Nanobody substitutions against a bacterial RNA 2',3'-cyclic phosphodiesterase

The target, RNA 2',3'-cyclic phosphodiesterase: MRLFIAVEIPEDVKEELGKTMEALKRKVSSVKWVEKENFHITLRFIGEVQEDKLPVIEGVIDEVSSKFSPFDIELKGVGNFPYVIWIGIDKGKEILSDISYSIEGPLIKAGFPPADKLFSPHITLGRVKKRIENFQGVDFGPLSFRADSITLMQSQLFSSGPVYTPLKISPFKKI

The starting nanobody, numbered sequentially along its chain: QVQLQESGGGLVQAGGSLRLSCAASGNTSSIYAMGWYRQAPGKEREFVAAILRNGITFYADSVKGRFTISRDNAKNTVYLQMNSLKPEDTAVYYCASNFNLYWGQGTQVTVSS

Predicted complex (target, then binder):
């Protein structure tokens, strides 16, 4: 099973991201755009996992979510990494980083390899095969929503594209 | 961009205690976790303990209840208090930031029987 841990995006926010993506499609070419329904904030990519390890990962996200409260995320700006076009996160990025690194410790203890890059929270809009050199974006945001859970997601690739299925939703607990 | 400097290693008798320190410098605003790994001769490096900037701690099963990780944010320093030391705890102890992003040079801990 191909797995990742994420914060899900509300439908009304996905609609606004979709409008921005449509504007960007008129400005940039040769991009594999993410389907609107697939927008999310990745906290930890796990990769290919044997099904008997699923309870361990579910236990990790339950334990981590119990240590955080719901918080606001403010989306702002369009930017890029060398091969990725993304929406930036202004408010809440430090809390997202704290959650991501809180997941890391228990996964390492359970025998998963460490992540090999600094966590940089964002929403991916599209990917390219050739390095982006002169990116001209459009304005986005600010647009806020409340994060109240983390979700274990399965990624399956079909001929129609990737489909993400929630396997477990672990609510943040207030304390 | 982050430099880590360990101190506090040494020789100690079994059952004794030792306190390791790791001071971070450079771009310390990028540090979300600090922790310790160890490597005994002929063995792979293993996770020991970590502390997040929000205070959450993690321990390997082999040290839980005997070792305590703590931090002083004003000094960008983490400490590993090692109690009830065993000969099996003999290793080079490495400080790491963000679990495996930046590494110190290591400090030797030797526990004699």
């Amino acid at each position: 099973m191909r797995l990742f841990i994420a914060v899900e995006i509300p439908e009304d926010v996905k609609e606004e991201l979709g409008k921005t993506m449509e504007a960007l499609k008129r400005k940039v070419s040769s991009v594999k755009w993410v389907e609107k329904e697939n927008f999310h904030i990745t906290l930890r990519f796990i990769g290919e996992v044997q099904e008997d390890k699923l309870p361990v990962i579910e236990g990790v996200i339950d334990e981590v979510s119990s240590k955080f409260s719901p918080f606001d995320i403010e989306l702002k700006g369009v930017g890029n990494f060398p091969y990725v076009i993304w929406i930036g996160i202004d408010k809440g990025k430090e809390i997202l980083s704290d959650i991501s690194y809180s997941i890391e410790g228990p996964l390492i203890k359970a025998g998963f390899p460490p992540a090999d890059k600094l966590f940089s929270p964002h929403i991916t809009l599209g990917r390219v095969k050739k390095r982006i050199e002169n990116f001209q974006g459009v304005d986005f945001g600010p647009l806020s929503f409340r994060a109240d859970s983390i979700t274990l997601m399965q990624s399956q690739l079909f001929s129609s594209g990737p489909v993400y299925t929630p396997l477990k939703i672990s609510p943040f607990k207030k304390i | 961009q982050v430099q880590l400097q360990e101190s506090g290693g040494g020789l100690v008798q079994a059952g004794g205690s030792l306190r390791l320190s790791c001071a971070a410098s450079g771009n310390t605003s990028s540090i979300y976790a600090m922790g310790w790994y160890r490597q005994a001769p002929g063995k792979e490096r293993e996770f020991v303990a970590a502390i997040l900037r929000n205070g959450i701690t993690f321990y390997a099963d082999s040290v839980k209840g005997r070792f305590t990780i703590s931090r002083d944010n004003a000094k960008n320093t983490v400490y590993l208090q090692m109690n009830s030391l065993k000969p099996e705890d003999t290793a080079v102890y490495y400080c790491a930031s963000n679990f495996n992003l930046y590494w110190g040079q290591g400090t030797q801990v030797t526990v004699s029987s």

All structures and binding outcomes here are computed, and none is measured.

What does N54→E in CDR2 do to the starting design?

Prediction: It strongly destabilizes the complex. N54 only grazes target F68, D98 and S102. The variant has no reliable pose, but glutamate would bring a negative charge near D98, so repulsion is plausible.

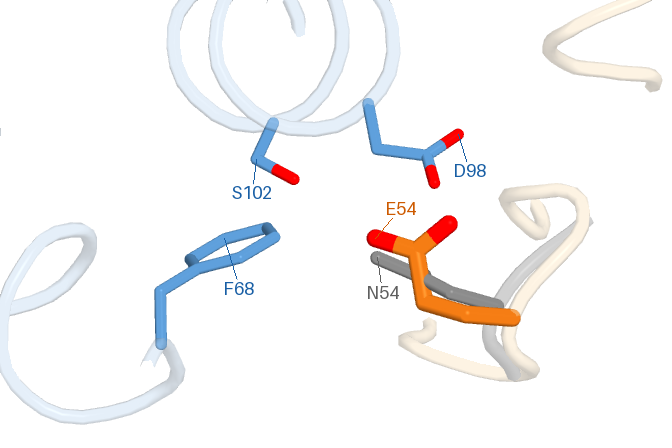
N54→E (old side chain gray, new orange) is overlaid on the earlier pose near target F68, D98 and S102 (blue). These views use one predicted model apiece and draw its polar contacts as dashes; the discussion ignores those that don't recur across predictions.

What about Y32→R/L101→T, in CDR1 and CDR3?

Prediction: The complex is far less stable. Binder Y32 rests against helical target residues S97 and Y101, and binder L101 against L118 in a target loop. Both replacements are more polar and may weaken this packing, though the new contacts are uncertain.

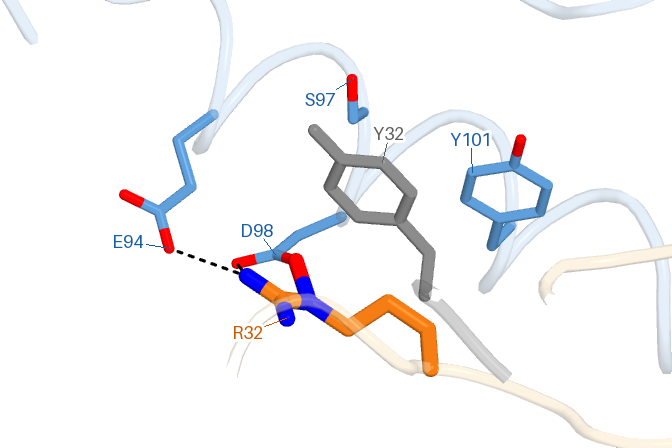
Y32→R is shown with target E94, S97, D98 and Y101.

How does Y32→S/F99→L fare?

Prediction: The pair destabilizes the complex severely. F99, in CDR3, lies against target Y101, E104, G105 and I108. No dependable pose emerges, but two aromatic rings that flank target Y101 are gone, and smaller side chains probably cover less of the helix.

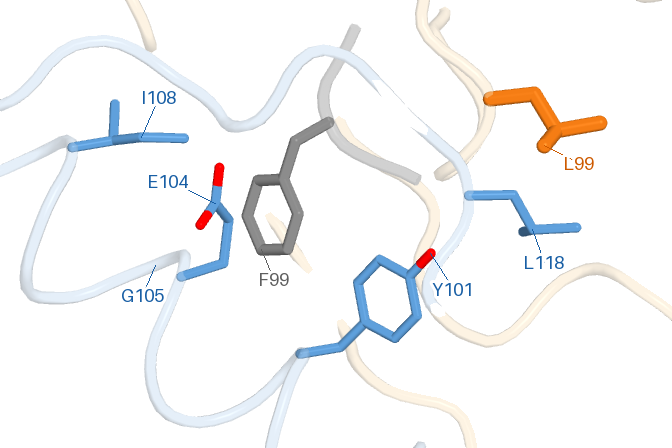
F99→L is overlaid on the earlier pose beside target Y101, E104, G105 and I108.

What follows from Y32→N/I56→S?

Prediction: Stability falls. Besides the ring at binder position 32, the design gives up I56, which touches target K67 from CDR2. Small polar residues may offer too little packing surface, but the model cannot place this variant with confidence.

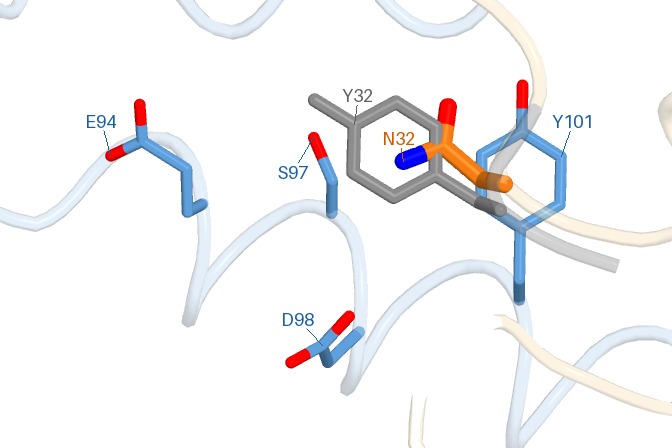
Y32→N appears beside target E94, S97, D98 and Y101.

What is the effect of Y32→H/F99→K?

Prediction: The complex is greatly destabilized, and its pose is uncertain. Histidine keeps a ring and lysine could in principle pair with target E104, yet together they seem a poor replacement for the larger rings around target Y101.

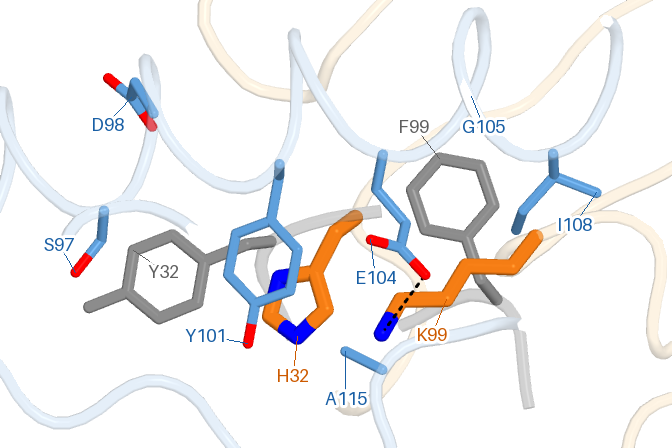
Y32→H/F99→K is drawn with target S97, D98, Y101, E104, G105 and I108.

What happens with F58→T/N100→I, in CDR2 and CDR3?

Prediction: The pair strongly stabilizes the complex, and this design becomes the current lead. F58 lies over target S102, G105 and P106, whereas the smaller threonine meets G105 and K109. N100 touches target P114 and hydrogen-bonds to the backbone of A115; isoleucine trades that bond for packing along P114, A115 and D116. Broader nonpolar contact with the loop may help, as may less bulk against the helix, but the two effects cannot be separated.

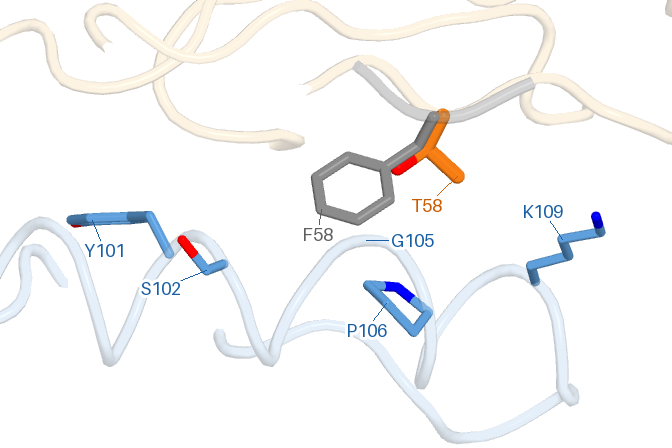
F58→T is shown near target S102, G105, P106 and K109.

How does N98→L/I100→Y compare with the current lead?

Prediction: It is much less stable, with no trustworthy pose. In the lead, binder N98 contacts target Y101 and I100 follows the P114–D116 loop. Both CDR3 replacements are hydrophobic, so the trouble may be shape, with tyrosine perhaps too bulky.

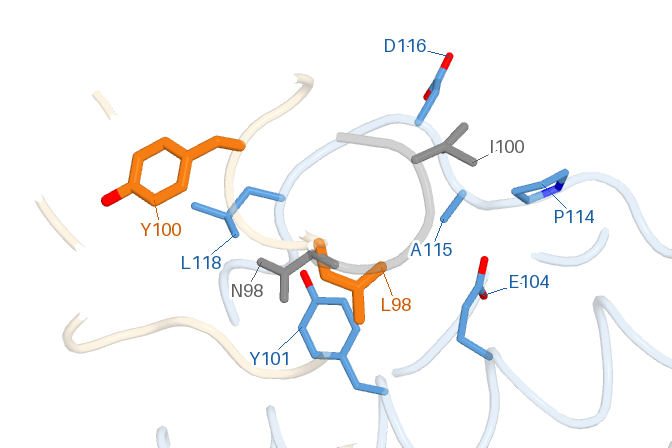
N98→L/I100→Y is overlaid on the earlier pose near target Y101, P114, A115 and D116.

What comes of R53→K/I100→P?

Prediction: Stability drops sharply. In the lead, R53 of CDR2 forms salt bridges with target E94 and D98 and a hydrogen bond to the E94 backbone. Lysine keeps the charge but offers fewer hydrogen bonds, while proline constrains the CDR3 backbone. With the pose unresolved, either could be responsible.

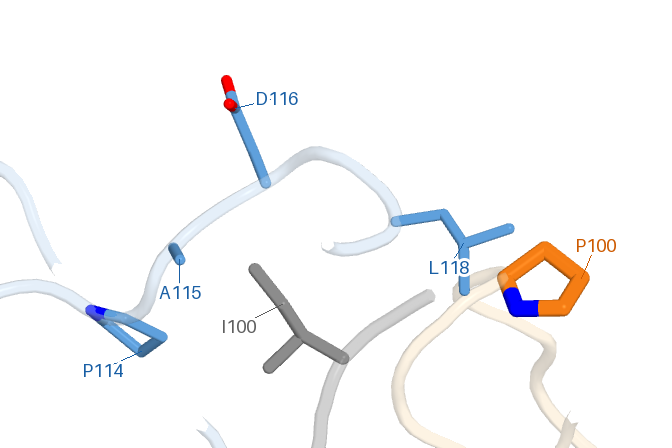
I100→P is overlaid on the earlier pose beside target P114, A115, D116 and L118.

What does F99→R do alone?

Prediction: It destabilizes the complex heavily. The new contacts are uncertain, but this single substitution isolates position 99. Although target E104 is acidic, the patch it forms with Y101, G105 and I108 appears to suit a hydrophobic ring better than a positive charge.

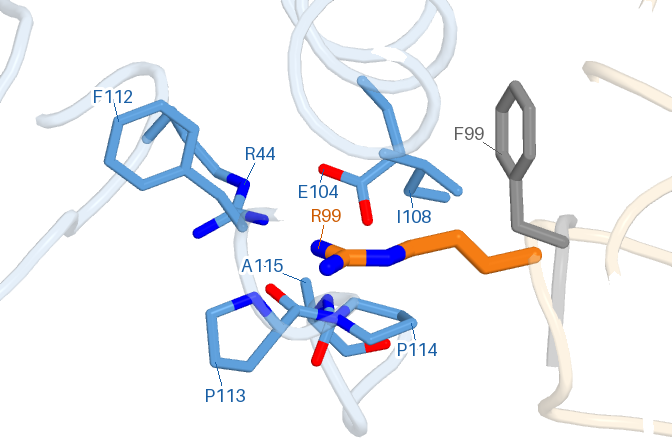
F99→R is overlaid on the earlier pose near target E104, I108, F112 and P114.

And L52→R/T58→N, both in CDR2?

Prediction: The complex loses much of its stability and has no clear pose. L52 sits against target Y101 and S102, and T58 against G105 and K109. Arginine may be too long and charged for the first site, and asparagine lacks threonine's methyl group at the second.

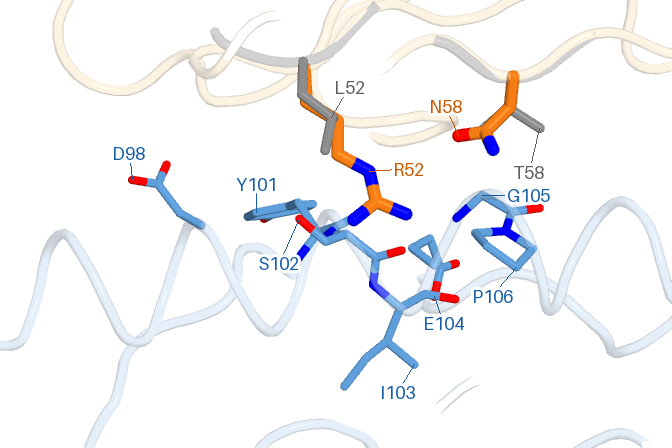
L52→R/T58→N is overlaid on the earlier pose along target Y101, S102, G105 and P106.

What does N54→I change?

Prediction: It stabilizes the complex and is carried into the current lead. Where asparagine makes only glancing contact, isoleucine settles against target F68 and D98. Binder Y32 and R53 also gain packing with target D98, and the binder's Y59 backbone gains a hydrogen bond to target K109, while Y32 and R53 lose hydrogen bonds to target E94. Given the glutamate result, a nonpolar side chain seems to suit this spot beside the F68 ring.

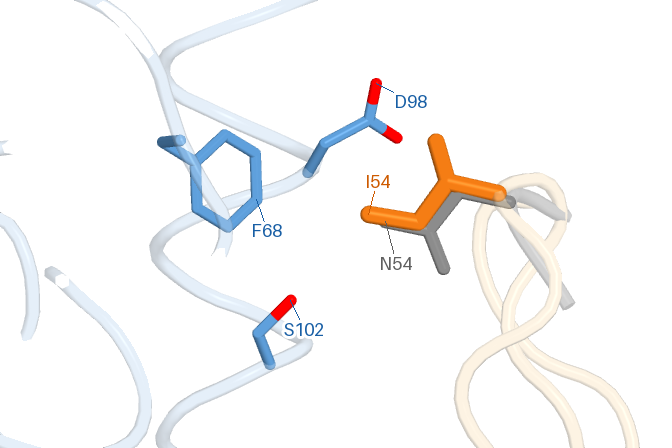
N54→I is shown with target F68, D98 and S102.

Where does Y32→T/I54→L leave the complex?

Prediction: It is greatly destabilized. Binder Y32 spans target S97, D98 and Y101, but threonine reaches only Y101. Leucine keeps isoleucine's contacts with target F68 and D98, and binder R53 regains its hydrogen bond to the E94 backbone. The lost ring is the likelier cause, though it is not tested alone.

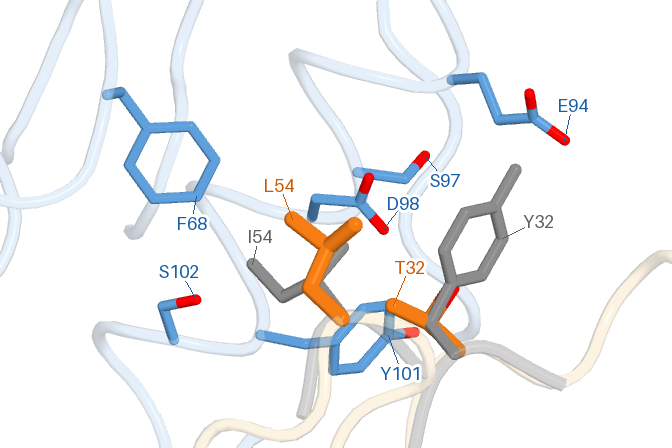
Y32→T/I54→L is drawn with target F68, S97, D98 and Y101.

What results from T58→F/F99→I?

Prediction: A large loss of stability follows, leaving the pose uncertain. The design restores the starting ring at binder position 58, near target G105, and removes the one at 99. Isoleucine is hydrophobic but may not cover the helix as phenylalanine does, which fits the leucine, lysine and arginine designs too.

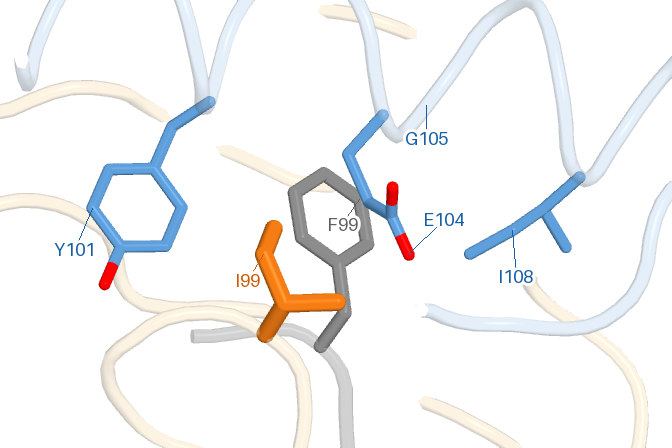
F99→I appears beside target Y101, E104, G105 and I108.

How does the binder respond to N98→D?

Prediction: The substitution destabilizes the complex. Aspartate still touches target Y101, but contacts elsewhere disappear: binder R53 packing with target D98, binder L101 packing with target D116, and the hydrogen bond from the binder's Y59 backbone to target K109. Since the shape barely changes, the added charge may be unsettling the fit.

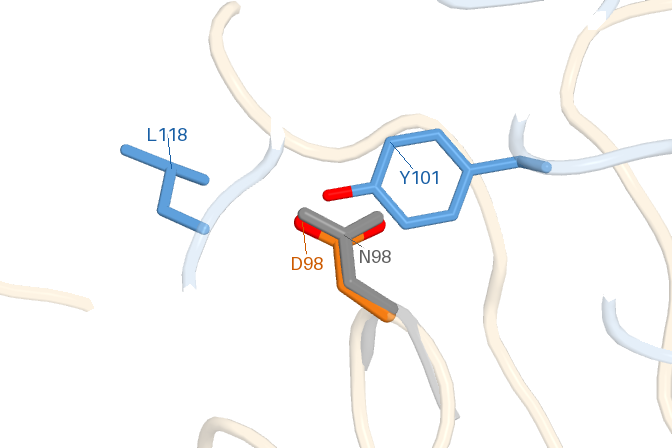
Binder N98→D is shown with target Y101 and L118.

What about I56→Q?

Prediction: The complex becomes less stable. Both residues contact target K67, so the contacts do not explain the difference. Isoleucine may better suit the lysine's hydrocarbon stem, consistent with the earlier serine design.

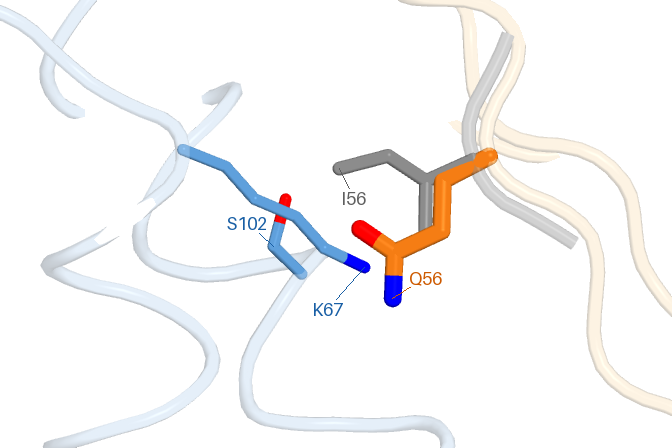
I56→Q is drawn near target K67 and S102.

What does Y59→D/L101→I do, in CDR2 and CDR3?

Prediction: The pair stabilizes the complex and joins the current lead. Binder position 59 keeps its backbone hydrogen bond to target K109, and binder I101 touches target D116, K117 and L118 just as leucine does. These unchanged contacts leave the gain unexplained, although aspartate could add attraction to K109 and isoleucine could fit the loop more closely.

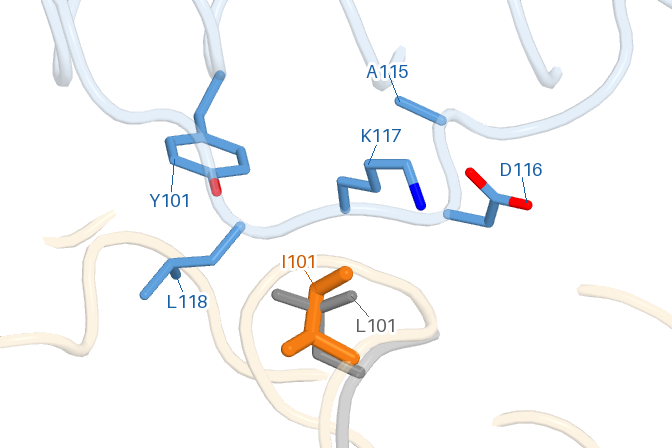
Binder L101→I is shown beside target D116, K117 and L118.

The best design overall carries N54→I/F58→T/Y59→D/N100→I/L101→I. It has a confidently modelled interface and is predicted to form a far more stable complex than the starting nanobody.

Its sequence is: QVQLQESGGGLVQAGGSLRLSCAASGNTSSIYAMGWYRQAPGKEREFVAAILRIGITTDADSVKGRFTISRDNAKNTVYLQMNSLKPEDTAVYYCASNFIIYWGQGTQVTVSS

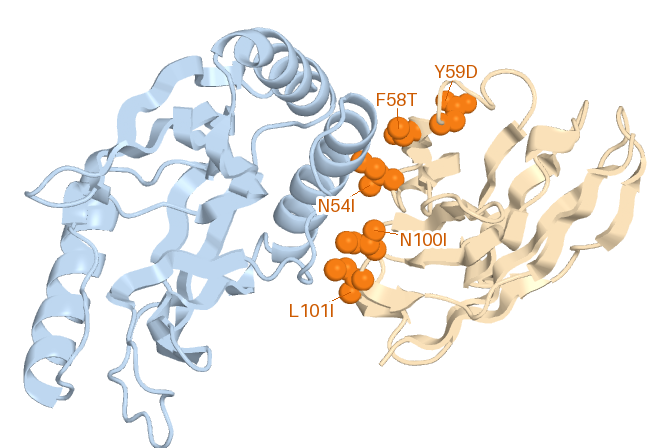
The final complex shows the target in pale blue, the binder in pale orange and the substituted side chains as orange spheres.

What does this target want from a binder?

The predictions favor aromatic rings at binder positions 32 and 99, covering the helix around target Y101, with L52 and a neutral N98 alongside and framework F47 against target I108. They favor isoleucine at binder positions 54 and 56, facing target F68 and K67, and at 100 and 101, along the P114–L118 loop, plus a small threonine at 58 over target G105. The favored design also pairs binder R53 with target D98 and places binder D59 and D61 near target K109. Support for the choices at 32, 52, 53, 58, 59, 100 and 101 comes from paired substitutions, so it is less certain.

The predictions argue against negative charge at binder positions 54 and 98, polar residues at 56, and replacing either ring, particularly with a positive charge at 99.